# Recognition of an ATP synthase epsilon chain by an antibody Fv

The target was the ATP synthase epsilon chain from Leptotrichiaceae: MAKSFNIEAITPSGVTFSTTAEFLKLRTVNGDIGIMADHMPLVTELSYGEMIVKQEKGEEVRYYIDGGFMEVNKERVLILGDEIIESSQIDIERAQREKEVEESKLSKLKEEEDIARANKKIQENLMKIKIGSR

The starting Fv, numbered sequentially along each chain, was: VH: EVQLVESGGGLVQPGRSLRLSCTTSGFTFSKYVMSWFRQAPGKGLEWVGFINLKKFGGTAEYAAFVKGRFTISRDDSRSIAYLQMTSLKPEDTAVYYCSRMINGRFLADYWGQGTLVTVSS VL: DILMTQTPLSLSVTPGQPASISCKSSQSFPEEVGGFNLYWYLQKPGQSPQLLIYEVSKRFSGVPERFSGSGSGTDFTLKIRRVEAEDVGVYYCMQAIFFPPTFGQGTKVEIK

The two are predicted to dock like this:
């Protein structure tokens, strides 16, 4: 029952983690997805959000990921992101400050693209706060 | 309006080859995984294979019964997917459907009308 | 390969009455995974399959509210609250979590 698979998560700073897991849950740009051993091969773009990894020895570890790419194949699951932060390492105070900066900008922005960008950053920081506060 | 139209089916003798086409319109073809399914007369549905986006290498995956006999390809400039079938057997007789699939979810949301392939001597 | 077993294989329903179709998988899909690639399709007579339900319980665009999906683990159900004449056809469940994707055998729904 407890079949496992290998996961490697990488940022520009290097390998964030390499482990064996029983399942992985995260967000793609087309919806949430769960990965288990023998999952369908795929390559997909990821959305910002929570990534949950249940390690082979029973511990769930939660991460914030800012998007990126995932490849699932027979050998392993590869996750590429610019920012992958374990929940315990999230700087909640910084996320709150960054959220407040973006909120203050909103009342002054007029272009739809700028408003959308600010709203996205607000949502990203809310997600960090949520994940980090667990 | 999303449209997929299969063509190229017909009667062929065992051991011969046939190329099916899936002509699409009404969506950005290059953003979708393309998949083939089949249904033998009076039987249920069966997955044949899919082809990934070109941006992810355009690689294909196949059902075990294919055994190297079928090849899926795509022409993103013309918005067409292909199923090249070789060494055809009587058990390959079926209506063949193409479908687009949402990448990352294997969700075949829209299907063509199908094209019949009959393999008989 | 994951076996998807549908019951019943055939169902005769009086218009306006409910219908329920079961799909059982040979392997469990734990709740923790979420977002199961478990789908329901309807193939009306002479037509190609059309998507009804994705991710166990989510209705596809344009699908009437009388259709609902549910389930977890190995047991999944499609319900039609009040069957209409246009609901006649063969219903298939499909999983696409584990390679290869597999369908149930189909359930033929007819009107009495």
């Amino acid at each position: 029952m407890a079949k496992s698979f290998n996961i490697e998560a990488i940022t520009p700073s290097g390998v964030t983690f390499s482990t064996t897991a029983e399942f992985l849950k995260l967000r793609t740009v087309n919806g949430d997805i769960g990965i288990m051993a023998d999952h369908m091969p795929l390559v997909t773009e990821l959305s910002y959000g929570e990534m949950i990894v249940k390690q082979e020895k029973g511990e769930e570890v939660r991460y914030y990921i800012d998007g990126g790419f995932m490849e699932v194949n027979k050998e392993r699951v590869l996750i590429l992101g610019d920012e992958i932060i374990e929940s315990s390492q999230i700087d909640i105070e910084r996320a709150q400050r960054e959220k407040e900066v973006e909120e203050s900008k909103l009342s002054k922005l007029k272009e739809e693209e700028d408003i959308a960008r600010a709203n996205k950053k607000i949502q990203e920081n809310l997600m960090k706060i949520k994940i980090g506060s667990r | 309006e999303v449209q997929l139209v299969e063509s190229g089916g017909g009667l062929v003798q065992p051991g011969r080859s046939l190329r099916l086409s899936c002509t699409t319109s009404g969506f950005t073809f290059s953003k979708y995984v393309m998949s083939w399914f089949r249904q033998a007369p009076g039987k249920g549905l069966e997955w044949v294979g899919f082809i990934n986006l070109k941006k992810f290498g355009g690689t294909a995956e196949y059902a075990a019964f294919v055994k190297g006999r079928f090849t899926i390809s795509r022409d993103d400039s013309r918005s067409i997917a292909y199923l090249q079938m070789t060494s055809l057997k009587p058990e390959d007789t079926a209506v063949y459907y193409c479908s687009r699939m949402i990448n990352g979810r294997f969700l075949a949301d829209y299907w063509g009308q199908g094209t019949l392939v009959t393999v008989s001597s | 390969d994951i076996l998807m077993t549908q019951t019943p294989l055939s169902l005769s329903v009086t218009p306006g009455q409910p219908a329920s179709i079961s799909c059982k998988s040979s392997q469990s899909f734990p709740e923790e995974v979420g977002g199961f690639n478990l789908y329901w399709y309807l193939q009306k007579p002479g037509q190609s399959p059309q998507l009804l339900i994705y991710e166990v319980s989510k209705r596809f665009s344009g699908v009437p509210e009388r259709f609902s999906g549910s389930g977890s683990g190995t047991d999944f159900t499609l319900k039609i609250r009040r069957v209409e004449a246009e609901d006649v056809g063969v219903y298939y469940c499909m999983q696409a979590i584990f390679f290869p994707p597999t369908f149930g055998q189909g359930t033929k729904v007819e009107i009495k």

All structures and outcomes described here come from computed predictions of the interface, and none was measured.

## Round 1: light I97->L

With light I97->L, in CDR-L3, the Fv was predicted to bind more tightly than the starting design. Both isoleucine and leucine made a backbone-to-backbone hydrogen bond with target M40, an interaction that needs no particular side chain. Leucine branches farther from the main chain and may have fitted more comfortably, but the contacts did not reveal a cause. This variant became the best design so far.

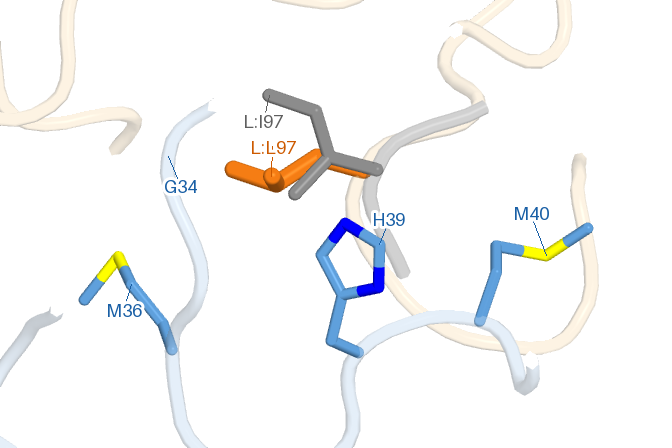
Light I97->L beside target G34, M36, H39 and M40, with the old side chain in gray, the new one in orange and target residues in blue. Each close-up shows one of several predicted models, with close polar atoms joined by dashes; the text goes by what most predictions agree on, which may be fewer bonds.

## Round 2: light L97->H + light F99->L

The modelled interface improved with light L97->H + light F99->L, both in CDR-L3. Light H97 kept the main-chain bond with target M40, and it also lay against target H39 and hydrogen-bonded to the backbone of target G34. Histidine suits such a site because its ring offers both a flat packing surface and polar nitrogens. Light L99 did what phenylalanine had done, pairing its backbone with that of target D38 and resting on target M40 and P41.

In CDR-L1, the backbone of light E32 gained a hydrogen bond to target K25, and light G34 formed a main-chain bond with target G34. Heavy R105 lost its bond to the backbone of target N30. The new contacts pointed toward histidine, although this round could not separate the replacements. Both were carried forward.

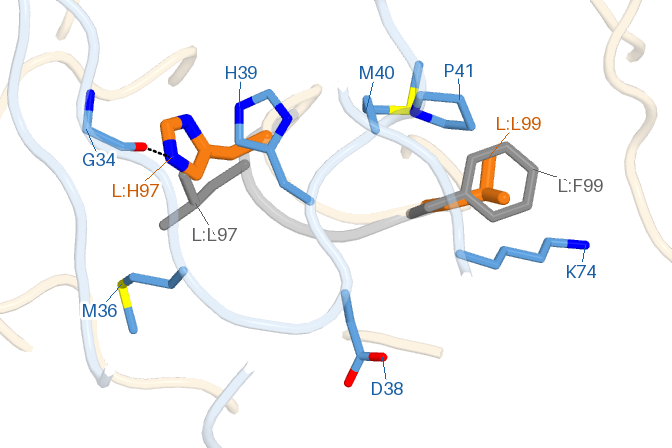
Light L97->H + light F99->L, shown with target G34, M36, D38, H39, M40 and P41.

## Round 3: heavy N103->S + light G35->H

Heavy N103->S + light G35->H was predicted to diminish binding greatly. The variant could not be placed reliably on the target, so its contacts were unknown.

Heavy N103, in CDR-H3, had hydrogen-bonded through its backbone to target N30 and through its side chain to the backbone of target V43. The shorter serine might not reach V43. Light G35, in CDR-L1, had only grazed target D32, I33 and G34, and a histidine ring could have crowded that strand or altered the shape of the CDR. Either replacement might have been responsible, and neither was kept.

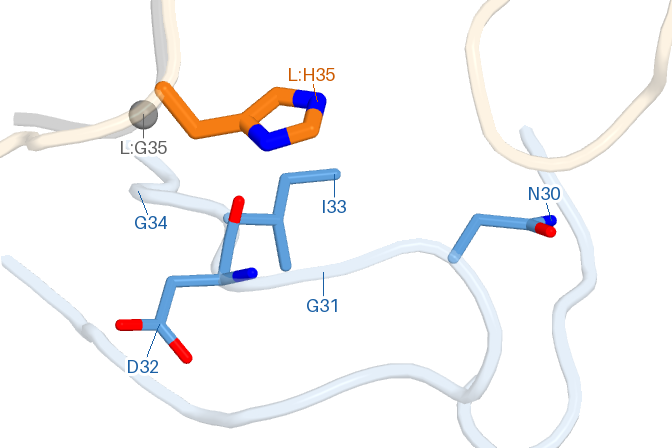
Light G35->H near the target stretch from N30 to G34.

## Round 4: light H97->L

Restoring leucine through light H97->L gave an Fv predicted to bind more weakly than the best design so far. Leucine lay against target M36 and H39 and preserved the main-chain bond with target M40, but it could not hydrogen-bond to target G34. Heavy F106 gained contact with target H39, while light L99 lost its backbone bond with target D38 and heavy R105 lost its bond to the backbone of target D32.

Because only light position 97 changed, this round isolated a preference for histidine over leucine. The likely reason was that nonpolar packing could not substitute for a polar link to the target's main chain. Histidine stayed.

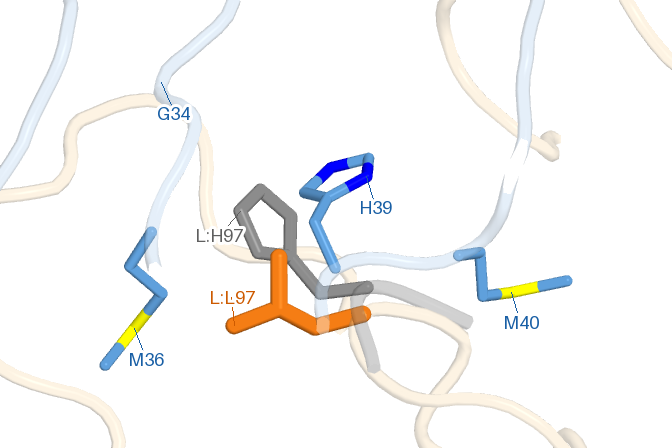
Light H97->L with target G34, M36, H39 and M40.

## Round 5: heavy F106->Y + light G34->A

The modelled interface deteriorated sharply with heavy F106->Y + light G34->A. Heavy F106, in CDR-H3, had rested on target M40 and L42. Tyrosine retained those partners, reached target P41 and hydrogen-bonded to its backbone. Light A34, in CDR-L1, kept the main-chain bond with target G34 and added contact with target K25. Elsewhere, heavy R105 lost its bond to the backbone of target D32.

The local contacts thus looked richer and did not account for so large a decline. Burying a hydroxyl or restricting a flexible glycine may have carried a cost. The pair was discarded.

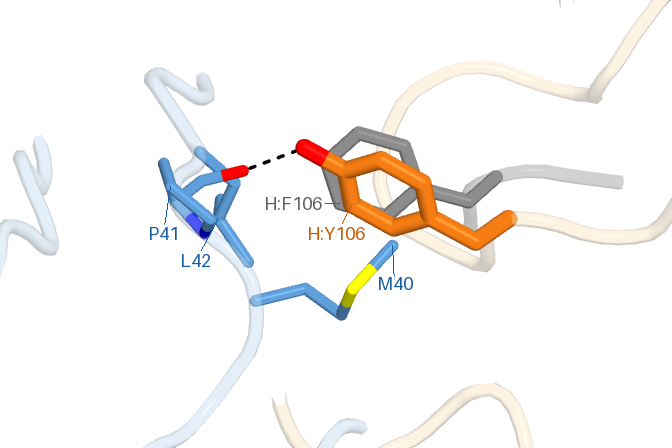
Heavy F106->Y beside target M40, P41 and L42.

## Round 6: light P30->L + light L99->F

Light P30->L + light L99->F was predicted to boost binding. In CDR-L1, proline had touched only target M36, whereas the longer leucine spanned target F23 and M36, whose aromatic and thioether side chains suit a nonpolar partner. The restored light F99 had the same partners as leucine: target D38, M40 and P41.

The surrounding interface also adjusted. Heavy F56 gained contact with target E45, and heavy R105 with target I33. Light G34 and H97 both lost their bonds to target G34, but the histidine now bonded to the backbone of target M36 and lay against target I35, M36 and H39. Better coverage of the hydrophobic patch was a plausible cause of the gain, though neither replacement was tested alone. The pair entered the best design so far.

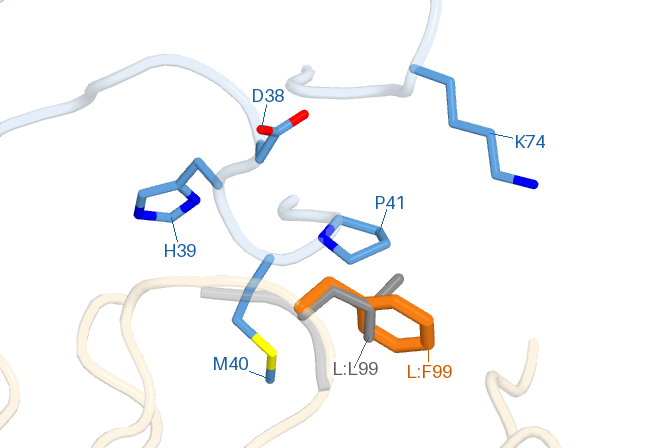
Light L99->F with target D38, H39, M40 and P41.

## Round 7: light V33->P

The replacement light V33->P, in CDR-L1, was predicted to be harmful. Valine had nestled against target F23, G34 and M36, while proline left all of these and merely brushed target K25. The neighbouring light E32 lost its backbone bond to K25, and heavy R105 lost contact with target I33. Proline restricts the main chain, so it probably reshaped CDR-L1 and withdrew this position from the hydrophobic patch. Valine was retained.

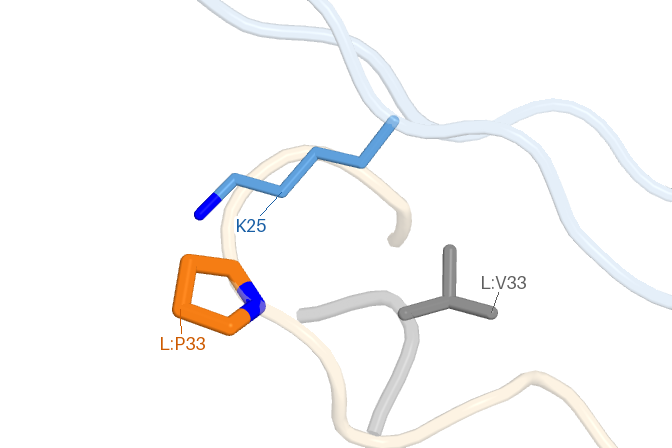
Light V33->P near target K25, with the old binder laid onto the new pose.

## Round 8: light E32->Y + light H97->S

An Fv carrying light E32->Y + light H97->S was predicted to bind much more weakly. Light Y32 still touched target F23 and gained packing and a hydrogen bond with target K54, but lacked the earlier backbone bond to target K25. Light S97 kept only the main-chain bond with target M40, giving up histidine's packing on target I35, M36 and H39 and its bond to the M36 backbone. Heavy R105 shifted from target I33 toward N30, and heavy F56 lost target E45.

Serine was probably too small to fill the site, in keeping with the preference for histidine in round 4. The tyrosine's share in the decline remained unknown. Neither replacement was adopted.

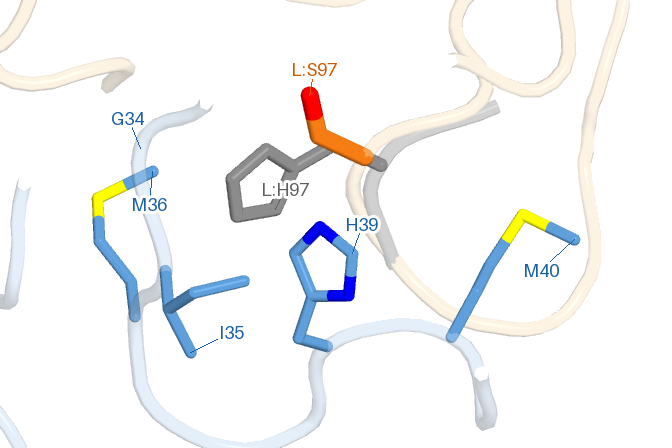
Light H97->S with target G34, I35, M36, H39 and M40.

## Round 9: heavy G104->K + light F98->H

Predicted binding fell steeply with heavy G104->K + light F98->H, and no dependable model of the complex emerged. Heavy G104, in CDR-H3, had been in marginal contact with target I33 and L42, nonpolar neighbours that would be poor company for a long, charged lysine. Light F98, in CDR-L3, had covered target M36 and D38, and the more polar histidine might have suited the methionine less well. These possibilities could not be distinguished, and the best design so far was unchanged.

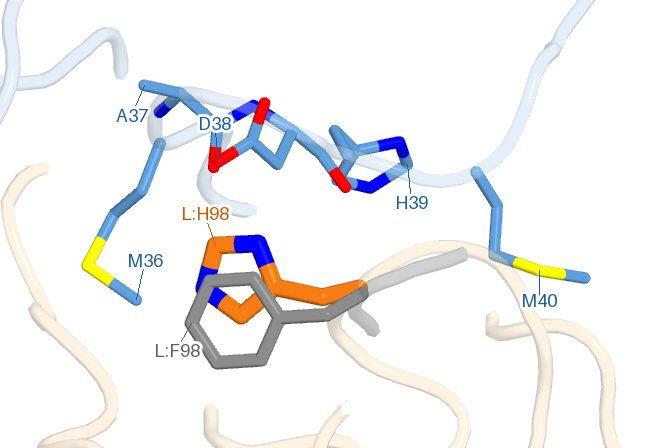
Light F98->H beside target M36 to M40, with the variant laid onto the earlier design's pose.

## Round 10: light F29->I

With light F29->I, in CDR-L1, the modelled interface deteriorated. Both side chains touched target M36, so the contacts alone offered no explanation. Aromatic rings often pair well with methionine sulfur, and the larger phenylalanine may also have supported the conformation of CDR-L1. It was kept.

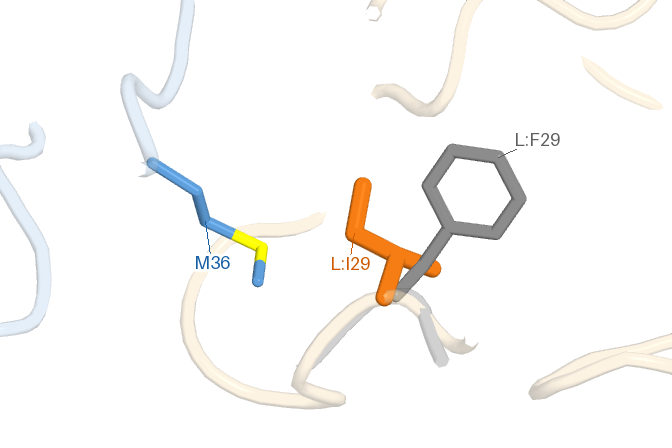
Light F29->I next to target M36.

## Round 11: heavy F106->W + light A96->W

Heavy F106->W + light A96->W was predicted to be very harmful, and the variant had no trustworthy placement on the target. Heavy F106 had lain against target M40 and L42, while light A96, in CDR-L3, had just skimmed M40. That methionine was already surrounded by residues from the heavy and light chains, so introducing indole rings from both sides may have overfilled its pocket. Both replacements were dropped.

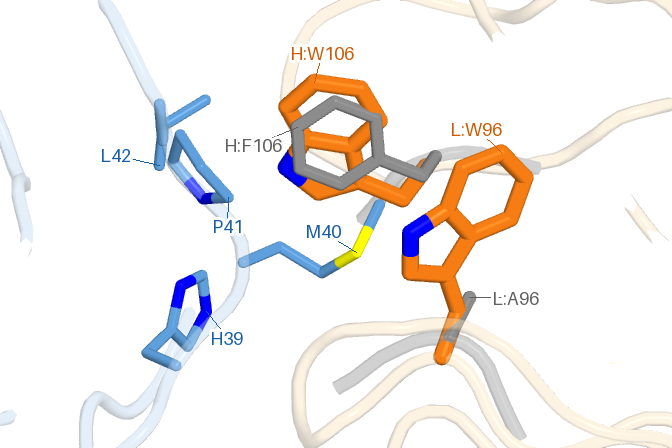
Heavy F106->W + light A96->W around target H39, M40, P41 and L42, with the variant laid onto the earlier design's pose.

## Round 12: heavy F50->K + light E32->D

A large predicted loss of binding followed heavy F50->K + light E32->D, and the arrangement of the complex was left uncertain. Heavy F50, in CDR-H2, had formed part of the nonpolar wall around target M40. Lysine would remove that aromatic surface and bring a charge beside the methionine. Light E32 had touched target F23 and bonded through its backbone to target K25, and aspartate would keep its charge but shorten its reach. Lysine was the more drastic chemical change, although its effect was not isolated. The pair was rejected.

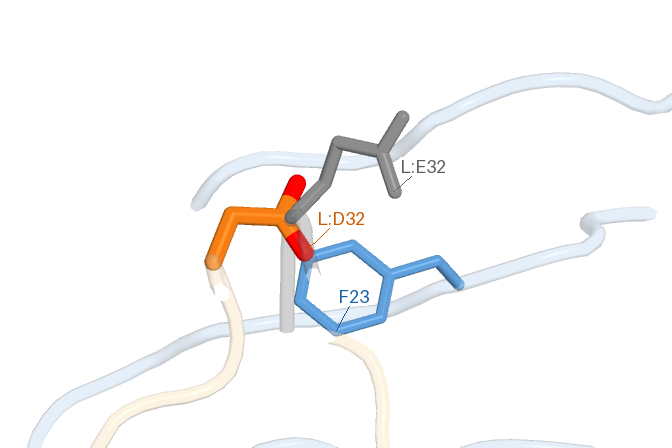
Light E32->D beside target F23.

## Round 13: light A96->W

On its own, light A96->W was predicted to diminish binding severely. Tryptophan pressed against target M40, which alanine had scarcely reached, but the heavy-chain contacts rearranged. Heavy R105 lost its hold on target D32 and I33 and bonded to the backbone of target N30 instead. Heavy F56 lost target E45, while heavy N103 gained packing and a hydrogen bond with target T44.

The bulky ring seemed to gain its local contact by disturbing the wider fit. It could therefore have accounted for much of the decline in round 11, leaving the effect of heavy W106 unresolved. Alanine remained.

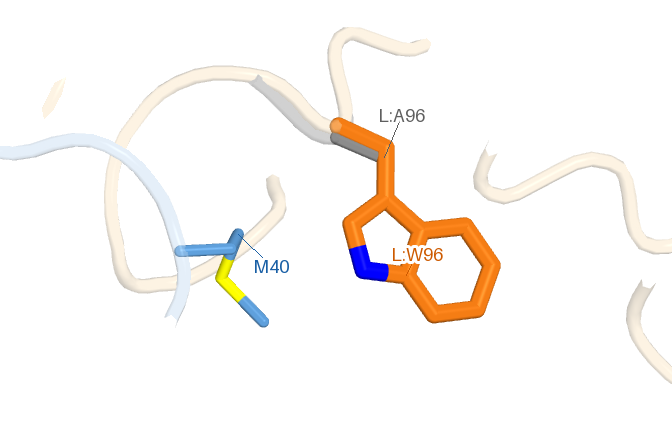
Light A96->W against target M40.

## Round 14: heavy G104->F + heavy F106->L

The CDR-H3 pair heavy G104->F + heavy F106->L gave a design predicted to bind far more weakly. Heavy F104 lay on target N30 and G31, away from I33 and L42, which glycine had bordered. Heavy L106 still touched target M40 but no longer reached L42. Heavy I102 and N103 lost their interactions with target N30, and heavy F56 lost target E45.

The new ring may have displaced its neighbours from N30, while the smaller leucine covered less nonpolar surface. Their separate effects were unknown, and neither was carried forward.

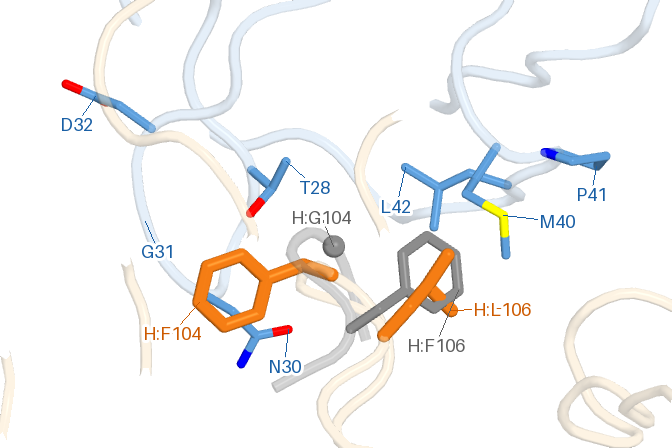
Heavy G104->F + heavy F106->L, shown with target N30, G31, M40, P41 and L42.

## The final design and what the target favors

The best design overall came from round 6: VH: EVQLVESGGGLVQPGRSLRLSCTTSGFTFSKYVMSWFRQAPGKGLEWVGFINLKKFGGTAEYAAFVKGRFTISRDDSRSIAYLQMTSLKPEDTAVYYCSRMINGRFLADYWGQGTLVTVSS VL: DILMTQTPLSLSVTPGQPASISCKSSQSFLEEVGGFNLYWYLQKPGQSPQLLIYEVSKRFSGVPERFSGSGSGTDFTLKIRRVEAEDVGVYYCMQAHFFPPTFGQGTKVEIK

It differed from the start only by light P30->L + light I97->H. Its interface was modelled with confidence, and it was predicted to bind much more tightly than the starting Fv.

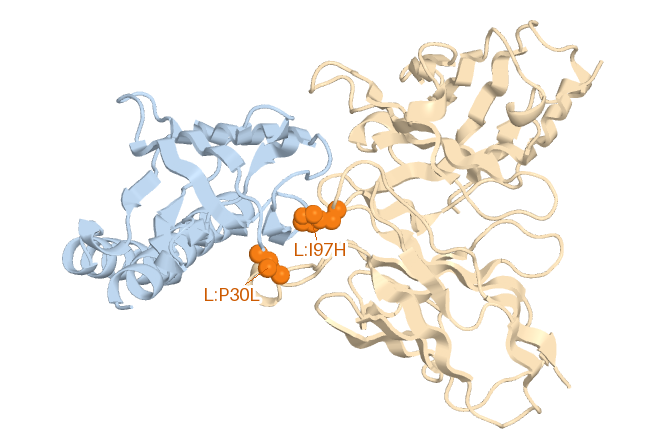
The whole final complex, with the target in pale blue, the binder in pale orange and the side chains that differ from the start as orange spheres.

The predictions favored a snug, nonpolar enclosure for target M40, formed by heavy F50 and F106 with light F99 and P101. They also favored hydrophobic coverage of target F23 and M36, with light L30 and V33 spanning both residues and the rings of light F29 and F98 resting on M36. At light position 97, the preferred side chain was histidine, which could both pack and hydrogen-bond to the target's backbone.

Around these patches, the favored design bonded its own main chain to that of target D38 and M40, and used heavy N103 and R105 to reach the backbones of target V43 and D32. Heavy F56 covered target V43 to E45 and F69, and heavy K55 formed a salt bridge with E45, although neither position was varied.

Single replacements argued against tryptophan at light 96, proline at light 33, isoleucine at light 29 and a return to leucine at light 97. Paired replacements suggested, less firmly, keeping heavy F50, N103 and F106, light F98, and the glycines at heavy 104 and light 34 and 35. Overall, the predictions favored modest extensions of packing that preserved the wider fit, and they disfavored added bulk around target M40 even when it created a new contact.